Side-chain swaps in a minibinder against a gammaproteobacterial ATPase

The target is an ATPase from Gammaproteobacteria.

Target sequence: MFEAHVQDPYQQRGKPPEPCACPDCGAICHKGCWQWGEAAADAQHLRCPACSRIHDHVPAGVLTIQGDFGVTHREEILRLVRHQEEKERAEHALERIMDIEEGEDQLTIHFTGVHLPRGVGEALKHAYQGELTIHHNQRDGQIRVSWQRAV

Starting binder: GFKISYEVEDLIFVIKVQMKDEDMEDVRDIQEEEFEDEDGISLVFEPYMKKGKNVLEIYIFAESEDYVEKREELAKKAIKKIEKLLKKNQ

Here is the predicted structure of the unmutated complex.
């Protein structure tokens, strides 16, 4: 019974202990939100959810970029991906790229949250059209974003 | 004050709640009491800070088209409950 109700250790459902600061990235928890700022002198150290996912290699989101257009324009697409992360960083301290896997036929990008992969997918669709699909897998708790363009 | 908005695209419903920092605890209490994952529906909560105000984004995912109507019912219930709470806190 109780084991079936174990909560996702990465998803924040309550108020985190305050004052606290992440020893890995420097994000602080203040006013119920992880954010960038200066840690209080008496802040306890608590790894933030994003750094915890990075440490454990457990993504919250996956973006796959498929099709010949993406292969041909890989540098341009990677610049867009990094730009989206940079654009969102100030207000979304827990939304980060974990890794980028460059294959022959696709890019696979892992994220610490659900906001950024969706944002990157929408930016790709806006800039280059193509086919965008977004699905959340309830069993593993991951958002799965797929963008595909043949030519 | 506060502001509640939402967007819907395909299988995803996102509620965005901007509020005063003192209201966040009450809104999170509603989250814990009223919103549990259900078959075919997943919830993800992302609190963050924008221009000195707490923002809570509530992602409500339907796993397939079969769950879209149920997701919409849940989303509308959530919006109504949060709005009532925040109006009371004015």
């Amino acid at each position: 019974m109780f084991e079936a109700h174990v909560q996702d250790p990465y998803q924040q459902r309550g108020k985190p202990p305050e004052p606290c600061a992440c020893p890995d990235c420097g994000a602080i928890c203040h006013k119920g939100c992880w954010q960038w700022g200066e840690a209080a002198a008496d802040a306890q150290h608590l790894r933030c959810p994003a750094c915890s996912r990075i440490h454990d290699h457990v993504p919250a989101g996956v973006l796959t970029i498929q099709g010949d257009f993406g292969v041909t324009h890989r540098e341009e697409i990677l610049r867009l991906v990094r730009h989206q992360e940079e654009k969102e960083r100030a207000e979304h301290a827990l939304e980060r790229i974990m890794d980028i896997e460059e294959g022959e036929d696709q890019l696979t990008i892992h994220f610490t949250g659900v906001h950024l992969p969706r944002g990157v997918g929408e930016a790709l669709k806006h800039a280059y059209q193509g086919e965008l699909t977004i699905h959340h897998n309830q069993r593993d708790g991951q958002i799965r974003v797929s963008w595909q363009r043949a030519v | 004050g506060f502001k509640i908005s939402y967007e819907v695209e395909d299988l995803i419903f996102v509620i965005k709640v901007q509020m005063k920092d003192e209201d966040m605890e009450d809104v999170r209490d509603i989250q814990e009491e009223e919103f549990e994952d259900e078959d075919g529906i997943s919830l993800v909560f992302e609190p963050y800070m924008k221009k000195g105000k707490n923002v809570l984004e509530i992602y409500i995912f339907a796993e397939s088209e079969d769950y879209v109507e149920k997701r919409e019912e849940l989303a509308k219930k959530a919006i109504k409950k949060i709005e009532k709470l925040l109006k009371k806190n004015q």

All structures and outcomes here are computed predictions, with no assay behind them.

1. The first round applied p.Asp39Glu/p.Ile41Leu/p.Leu43Met/p.Val44Met. Binder Asp39 grazed target Gln138, Ile41 hydrogen-bonded to it through the backbone, Leu43 brushed target Gln11, and Val44 rested on target Val114. The predicted complex was weaker than with the starting design, which remained the reference. Met44 still met Val114, but the binder shifted and three backbone bonds to Gln138 disappeared, a plausible cost that no single swap could be blamed for.

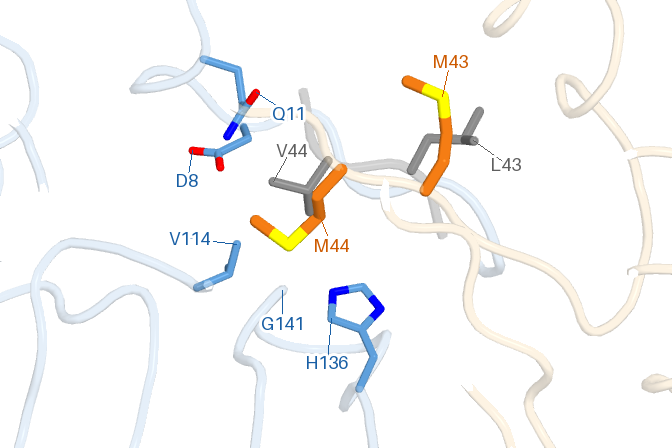
p.Val44Met and p.Leu43Met near target Gln11, Val114 and His136, with old side chains gray, new ones orange and target residues blue. Only one of the repeated predictions is pictured each time, with dashes for its possible hydrogen bonds; the text follows the consensus of the predictions, so the two can differ.

2. Next came p.Lys50Arg, at a lysine lying against target Glu91. Its modelled binding was judged worse than the reference's. Arginine formed a salt bridge with Glu91, so the contacts did not explain the loss.

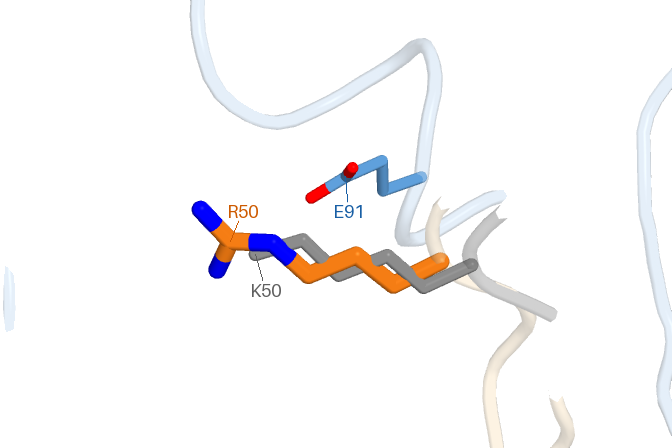
p.Lys50Arg beside target Glu91.

3. This round combined p.Arg28Gly/p.Tyr59Val/p.Phe61Asn/p.Glu63Tyr. Arg28 bonded to the backbone of target Gly32, Tyr59 covered target Val114 and His115, Phe61 covered target His136 and Ile143, and Glu63's backbone bonded to target His135. Much weaker binding was predicted. The variant could not be placed reliably, so the cause stayed unresolved among the four swaps.

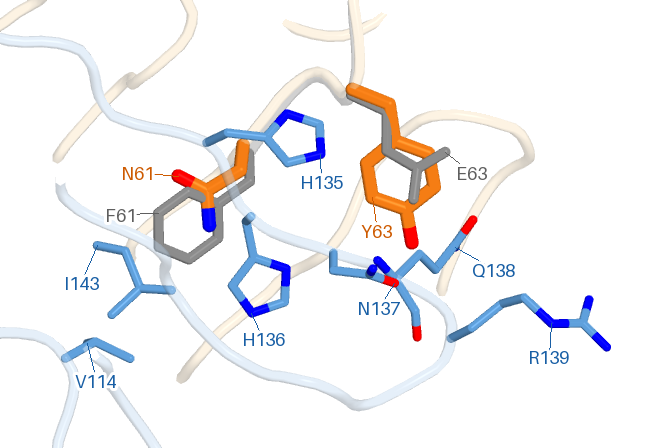
p.Glu63Tyr and p.Phe61Asn overlaid on the earlier pose, near target His135, His136 and Ile143.

4. In p.Ile12Arg/p.Glu46Thr/p.Glu57Asp/p.Glu63Asp, the old Ile12 touched target Ile134, Glu46 hydrogen-bonded to target His92, Glu57 skimmed target His92 and His115, and Glu63 bonded to target His135. Computed binding fell far short of the reference. No dependable pose emerged. Putting a charge at the hydrophobic Ile134 contact was one possible cause.

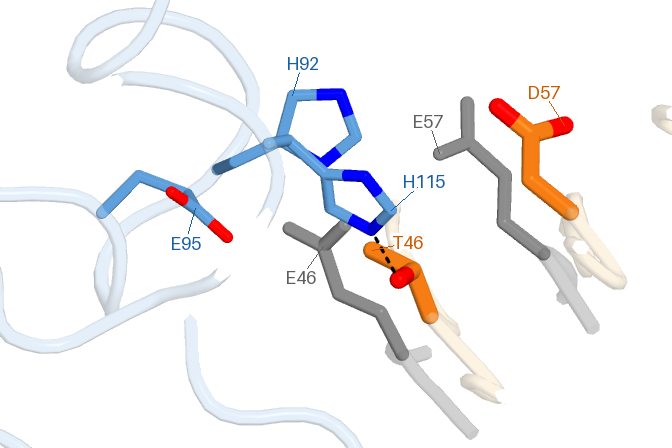
p.Glu46Thr and p.Glu57Asp near target His92, Glu95 and His115.

5. The swaps were p.Ile12Phe/p.Arg28Glu/p.Asn54Ala/p.Glu57Arg. Ile12 sat on target Ile134, Arg28 and Asn54 bonded to the target backbone at Gly32 and Lys31, and Glu57 lay lightly by target His92 and His115. The predicted grip was far looser. Phe12 additionally reached target Arg118 and Arg57 paired with target Glu88, but the binder moved. Losing the salt bridges from Glu7 to target Arg118 and Asp21 to target Lys31 may have outweighed those gains.

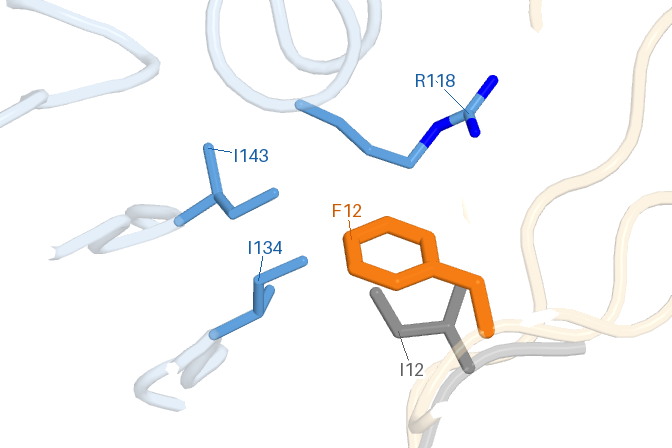
p.Ile12Phe near target Arg118, Ile134 and Ile143.

6. With p.Arg28Leu/p.Asp39Glu/p.Asn54Pro/p.Glu57Met, the residues replaced were Arg28 and Asn54, bonded to the backbone of target Gly32 and Lys31, and Asp39 and Glu57, which only grazed the target. There was reason to expect stronger binding, and this became the reference. Leu28 settled on target Gly14, Glu39 stayed marginal, and Pro54 and Met57 made no lasting contact. Leucine may have suited the exposed backbone at a glycine, though no round isolated it.

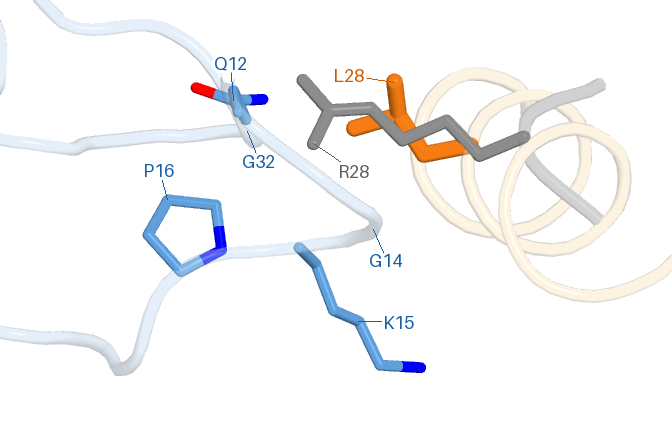
p.Arg28Leu near target Gly14, Lys15 and Gly32.

7. The single swap p.Leu43Lys altered a strand residue whose backbone now bonded to target Gln11. The modelled complex was much weaker. Lys43 lost steady contact, the pose changed, and binder Asp21 left target Lys31. Leucine's side chain may have been supporting the binder's own structure.

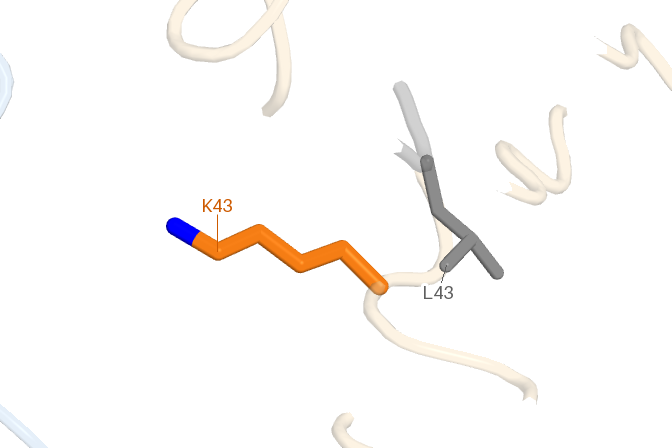
p.Leu43Lys with the old binder overlaid on the new pose and no target residue close enough to draw.

8. Then came p.Glu25Leu/p.Glu38Asp/p.Ser42Pro/p.Leu43Phe. Glu25 leaned on target Lys15, Ser42 brushed target His136 and Gln138, and the backbones of Glu38 and Leu43 bonded to target Gln138 and Gln11, respectively. Predicted binding was rated worse. Leu25 and Phe43 kept their contacts and Pro42 met His136, but positions 38, 40 and 41 all lost their backbone bonds to Gln138. Proline, which fits strands poorly, may have distorted that stretch.

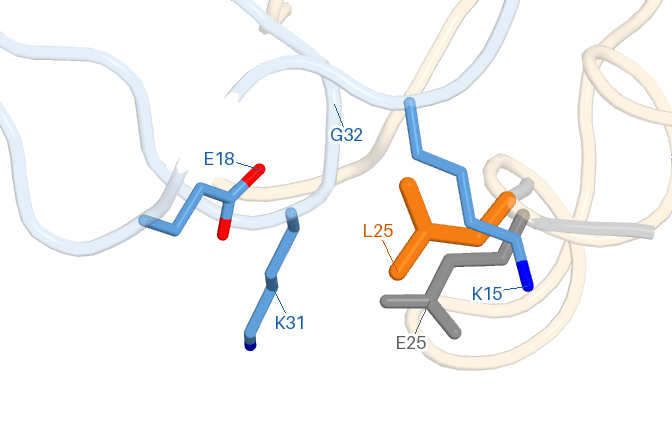
p.Glu25Leu near target Lys15, Glu18 and Lys31.

9. The swap p.Leu43Ser returned to the residue backbone-bonded to target Gln11. The variant was expected to bind far more weakly than the reference. It had no reliable placement. Serine has the same backbone groups, so the missing hydrophobic bulk was the likelier problem.

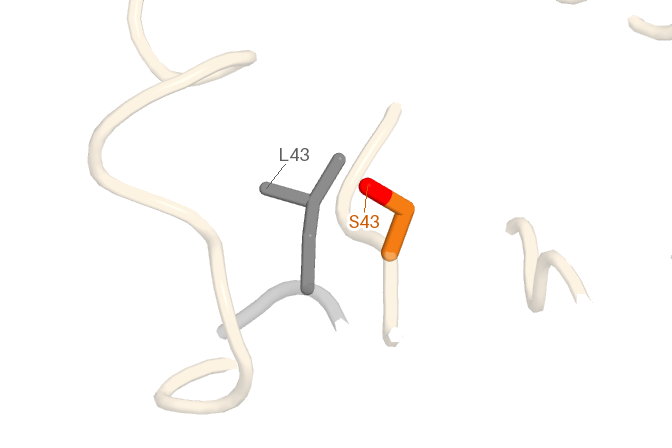
p.Leu43Ser, with no target residue close enough to draw.

10. In p.Gln31Asn/p.Glu36Asp/p.Glu46Gln/p.Phe61Met, Gln31 had bonded to the backbone of target Gln12, Glu36 had grazed target Gln7, Glu46 had sat near the like-charged target Glu95, and Phe61 had spanned target Val114, His136 and Ile143. Computed binding underperformed the reference. Asn31 and Asp36 engaged target Arg13, and Gln46 hydrogen-bonded to Glu95. Met61, however, held only His136, and that lost coverage perhaps outweighed the polar gains.

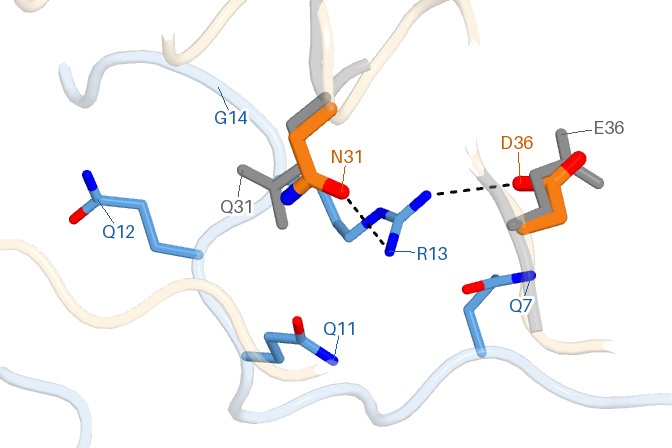
p.Gln31Asn and p.Glu36Asp near target Gln7, Gln12 and Arg13.

11. The swap p.Glu63Leu changed a loop residue lightly touching target His136, Asn137 and Gln138. The modelled grip was much looser. Leucine pressed against His136 and Gln138, while binder Gly40 lost its backbone bond to Gln138. A greasy side chain may have disturbed this polar spot.

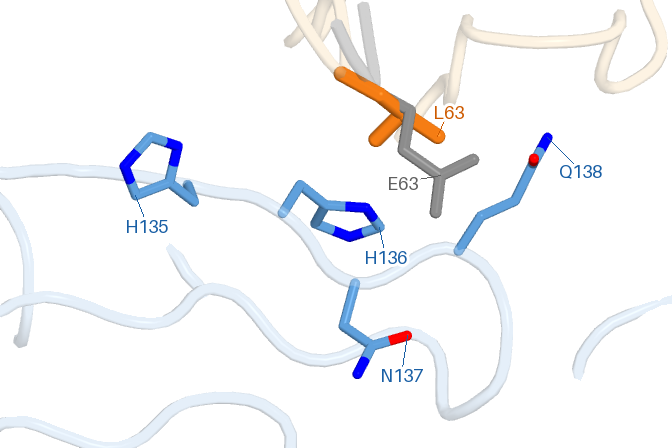
p.Glu63Leu near target His136, Asn137 and Gln138.

12. Next was p.Lys51Arg, at a loop lysine just within reach of target Glu91. Binding was expected to be neither stronger nor weaker, and the reference stood. Arginine was equally peripheral, which probably explained the indifference.

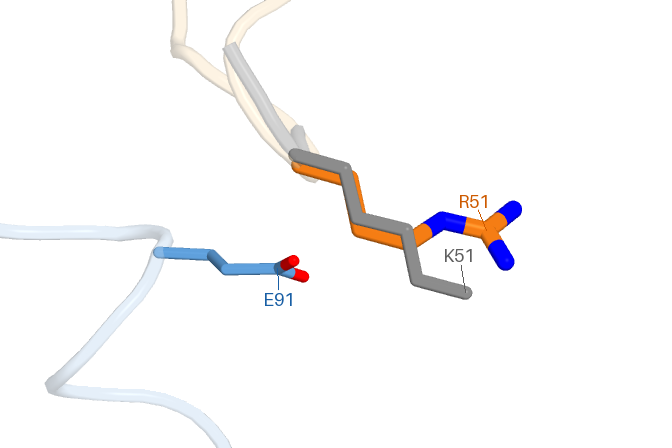
p.Lys51Arg near target Glu91.

13. This round made p.Ile12Pro/p.Glu38Lys/p.Glu46Lys/p.Pro47Glu. Ile12 contacted target Ile134, Glu38's backbone bonded to target Gln138, Glu46 neighbored target Glu95, and Pro47 skimmed target Gln12, Gly32 and Cys33. The predicted complex was far weaker. No trustworthy pose was found. Lys46 should have suited Glu95, but any benefit was masked, perhaps by proline disrupting the strand at 12.

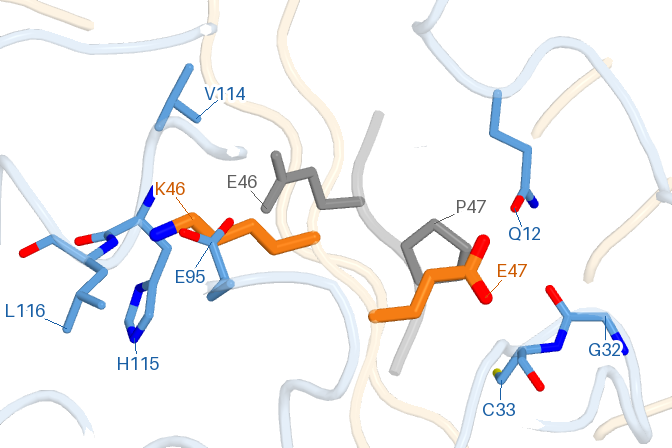
p.Glu46Lys and p.Pro47Glu overlaid on the earlier pose, near target Gly32, Cys33 and Glu95.

14. The swap p.Phe45Trp replaced a strand residue that only grazed target Gln11. Its computed binding was judged better, making it the reference. Trp45 bonded to Gln11 through its backbone, the backbones of binder Gln31 and Glu32 bonded to target Arg13, and Glu36 met target Gln7. The larger ring seemed to act indirectly, perhaps seating strand and helix against this target loop.

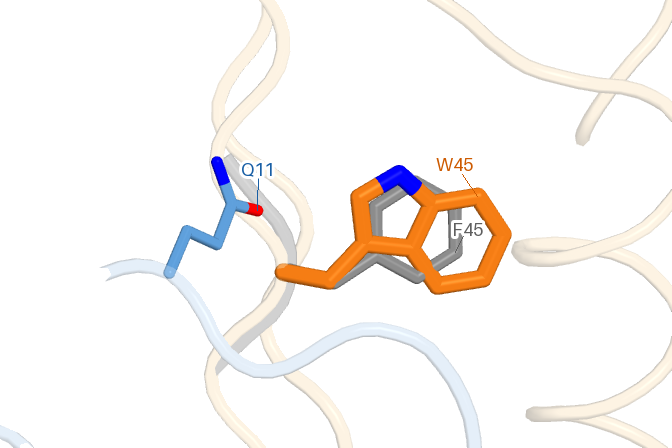
p.Phe45Trp beside target Gln11.

15. In p.Leu11Val/p.Phe35Tyr/p.Tyr59Gly/p.Phe61Leu, Leu11 had no steady partner, Phe35's backbone bonded to target Arg13, Tyr59 engaged target Val114 and His115, and Phe61 covered target Val114, His136 and Ile143. Predicted binding was on par with the reference, which was kept. Tyr35 and Gly59 gave up most contact, and Leu61 lost Ile143. Val11 picked up target Ile134 and Ile143, possibly compensating.

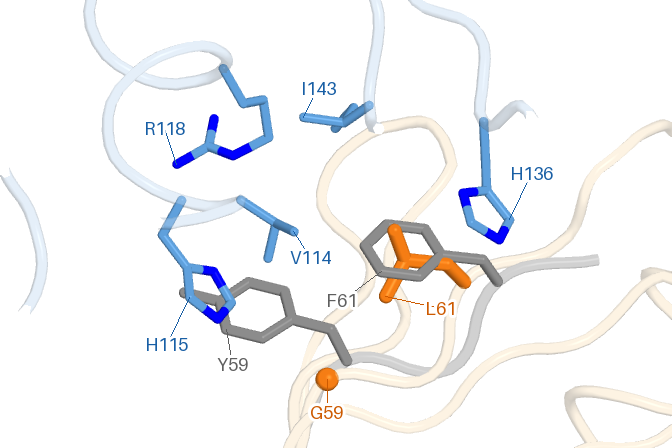
p.Phe61Leu and p.Tyr59Gly near target Val114, His115, His136 and Ile143.

16. The swaps were p.Glu9Gln/p.Glu25Ala/p.Asp37Asn/p.Leu43Arg. Glu9 paired with target Arg118 close to target Glu122, Glu25 lay on target Lys15, and the backbones of Asp37 and Leu43 bonded to target Gln7 and Gln11. Modelled binding trailed the reference. Asn37 and Arg43 kept those bonds, but Gln9 traded its salt bridge for hydrogen bonds, and Ala25 and Leu28 largely released Lys15. Those losses, or replacing Leu43, could have been responsible.

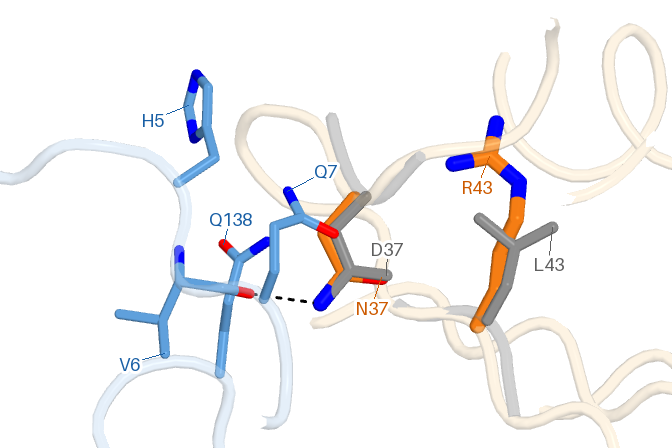
p.Asp37Asn and p.Leu43Arg near target Val6, Gln7 and Gln138.

17. Then came p.Leu28His/p.Asp37Thr/p.Lys51His/p.Phe61Leu. Leu28 rested on target Gly14 and Lys15, Asp37 held target Gln7, Lys51 brushed target Glu91, and Phe61 spanned target Val114, His136 and Ile143. The computed grip was far looser. His28 added a bond to target Gly32, but Thr37 and His51 lost steady contact, Leu61 kept only His136, and binder Asp21 left target Lys31. Since round 15 had tolerated Leu61, the other swaps or their combination were likelier causes.

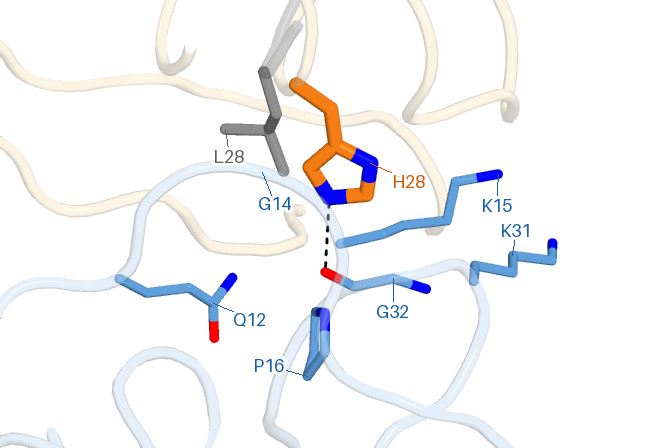
p.Leu28His near target Gly14, Lys15 and Gly32.

18. The swap p.Met24Phe changed a helix residue lightly touching target Lys31, Gly32 and Cys33. There was reason to expect weaker binding. Phenylalanine contacted all three more fully, but binder Leu28 left target Gly14 and Lys15, and Gln31 lost its backbone bond to target Arg13. The rigid ring may have propped the helix away.

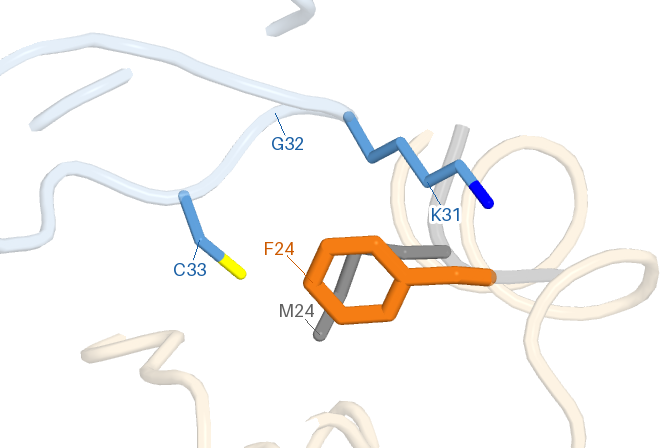
p.Met24Phe near target Lys31, Gly32 and Cys33.

The best design came from round 14 and carried p.Arg28Leu/p.Asp39Glu/p.Phe45Trp/p.Asn54Pro/p.Glu57Met. It had a confidently modelled interface and was predicted to bind far better than the start.

Final binder: GFKISYEVEDLIFVIKVQMKDEDMEDVLDIQEEEFEDEEGISLVWEPYMKKGKPVLMIYIFAESEDYVEKREELAKKAIKKIEKLLKKNQ

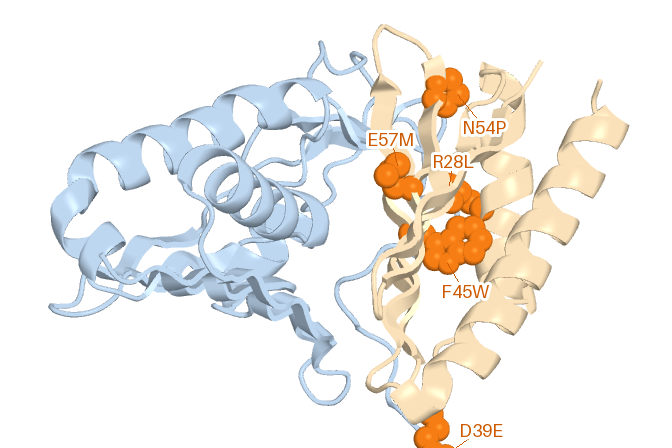
The whole final complex, with the target pale blue, the binder pale orange and side chains differing from the start as orange spheres.

Overall, the predictions favored preserving backbone hydrogen bonds from binder 38, 40 and 41 to target Gln138, and from the helix, loop and strand spanning 31 to 45 to target Gln7, Gln11 and Arg13. Leucine at 43 and tryptophan at 45 appeared to support that arrangement. The best model also placed hydrophobic side chains at 12 on target Ile134, at 28 on target Gly14 and Lys15, and at 44 and 61 on target Val114, with Phe61 reaching His136 and Ile143. Acids at binder 7 and 9 paired with target Arg118, and Asp21 with target Lys31. Position 51 accepted arginine, and Tyr59 was dispensable in one combination.

The predictions disfavored lysine or serine at 43, leucine at 63, phenylalanine at 24 and arginine at 50. An added local contact was no guarantee of improvement, especially when it came at the expense of backbone bonds elsewhere.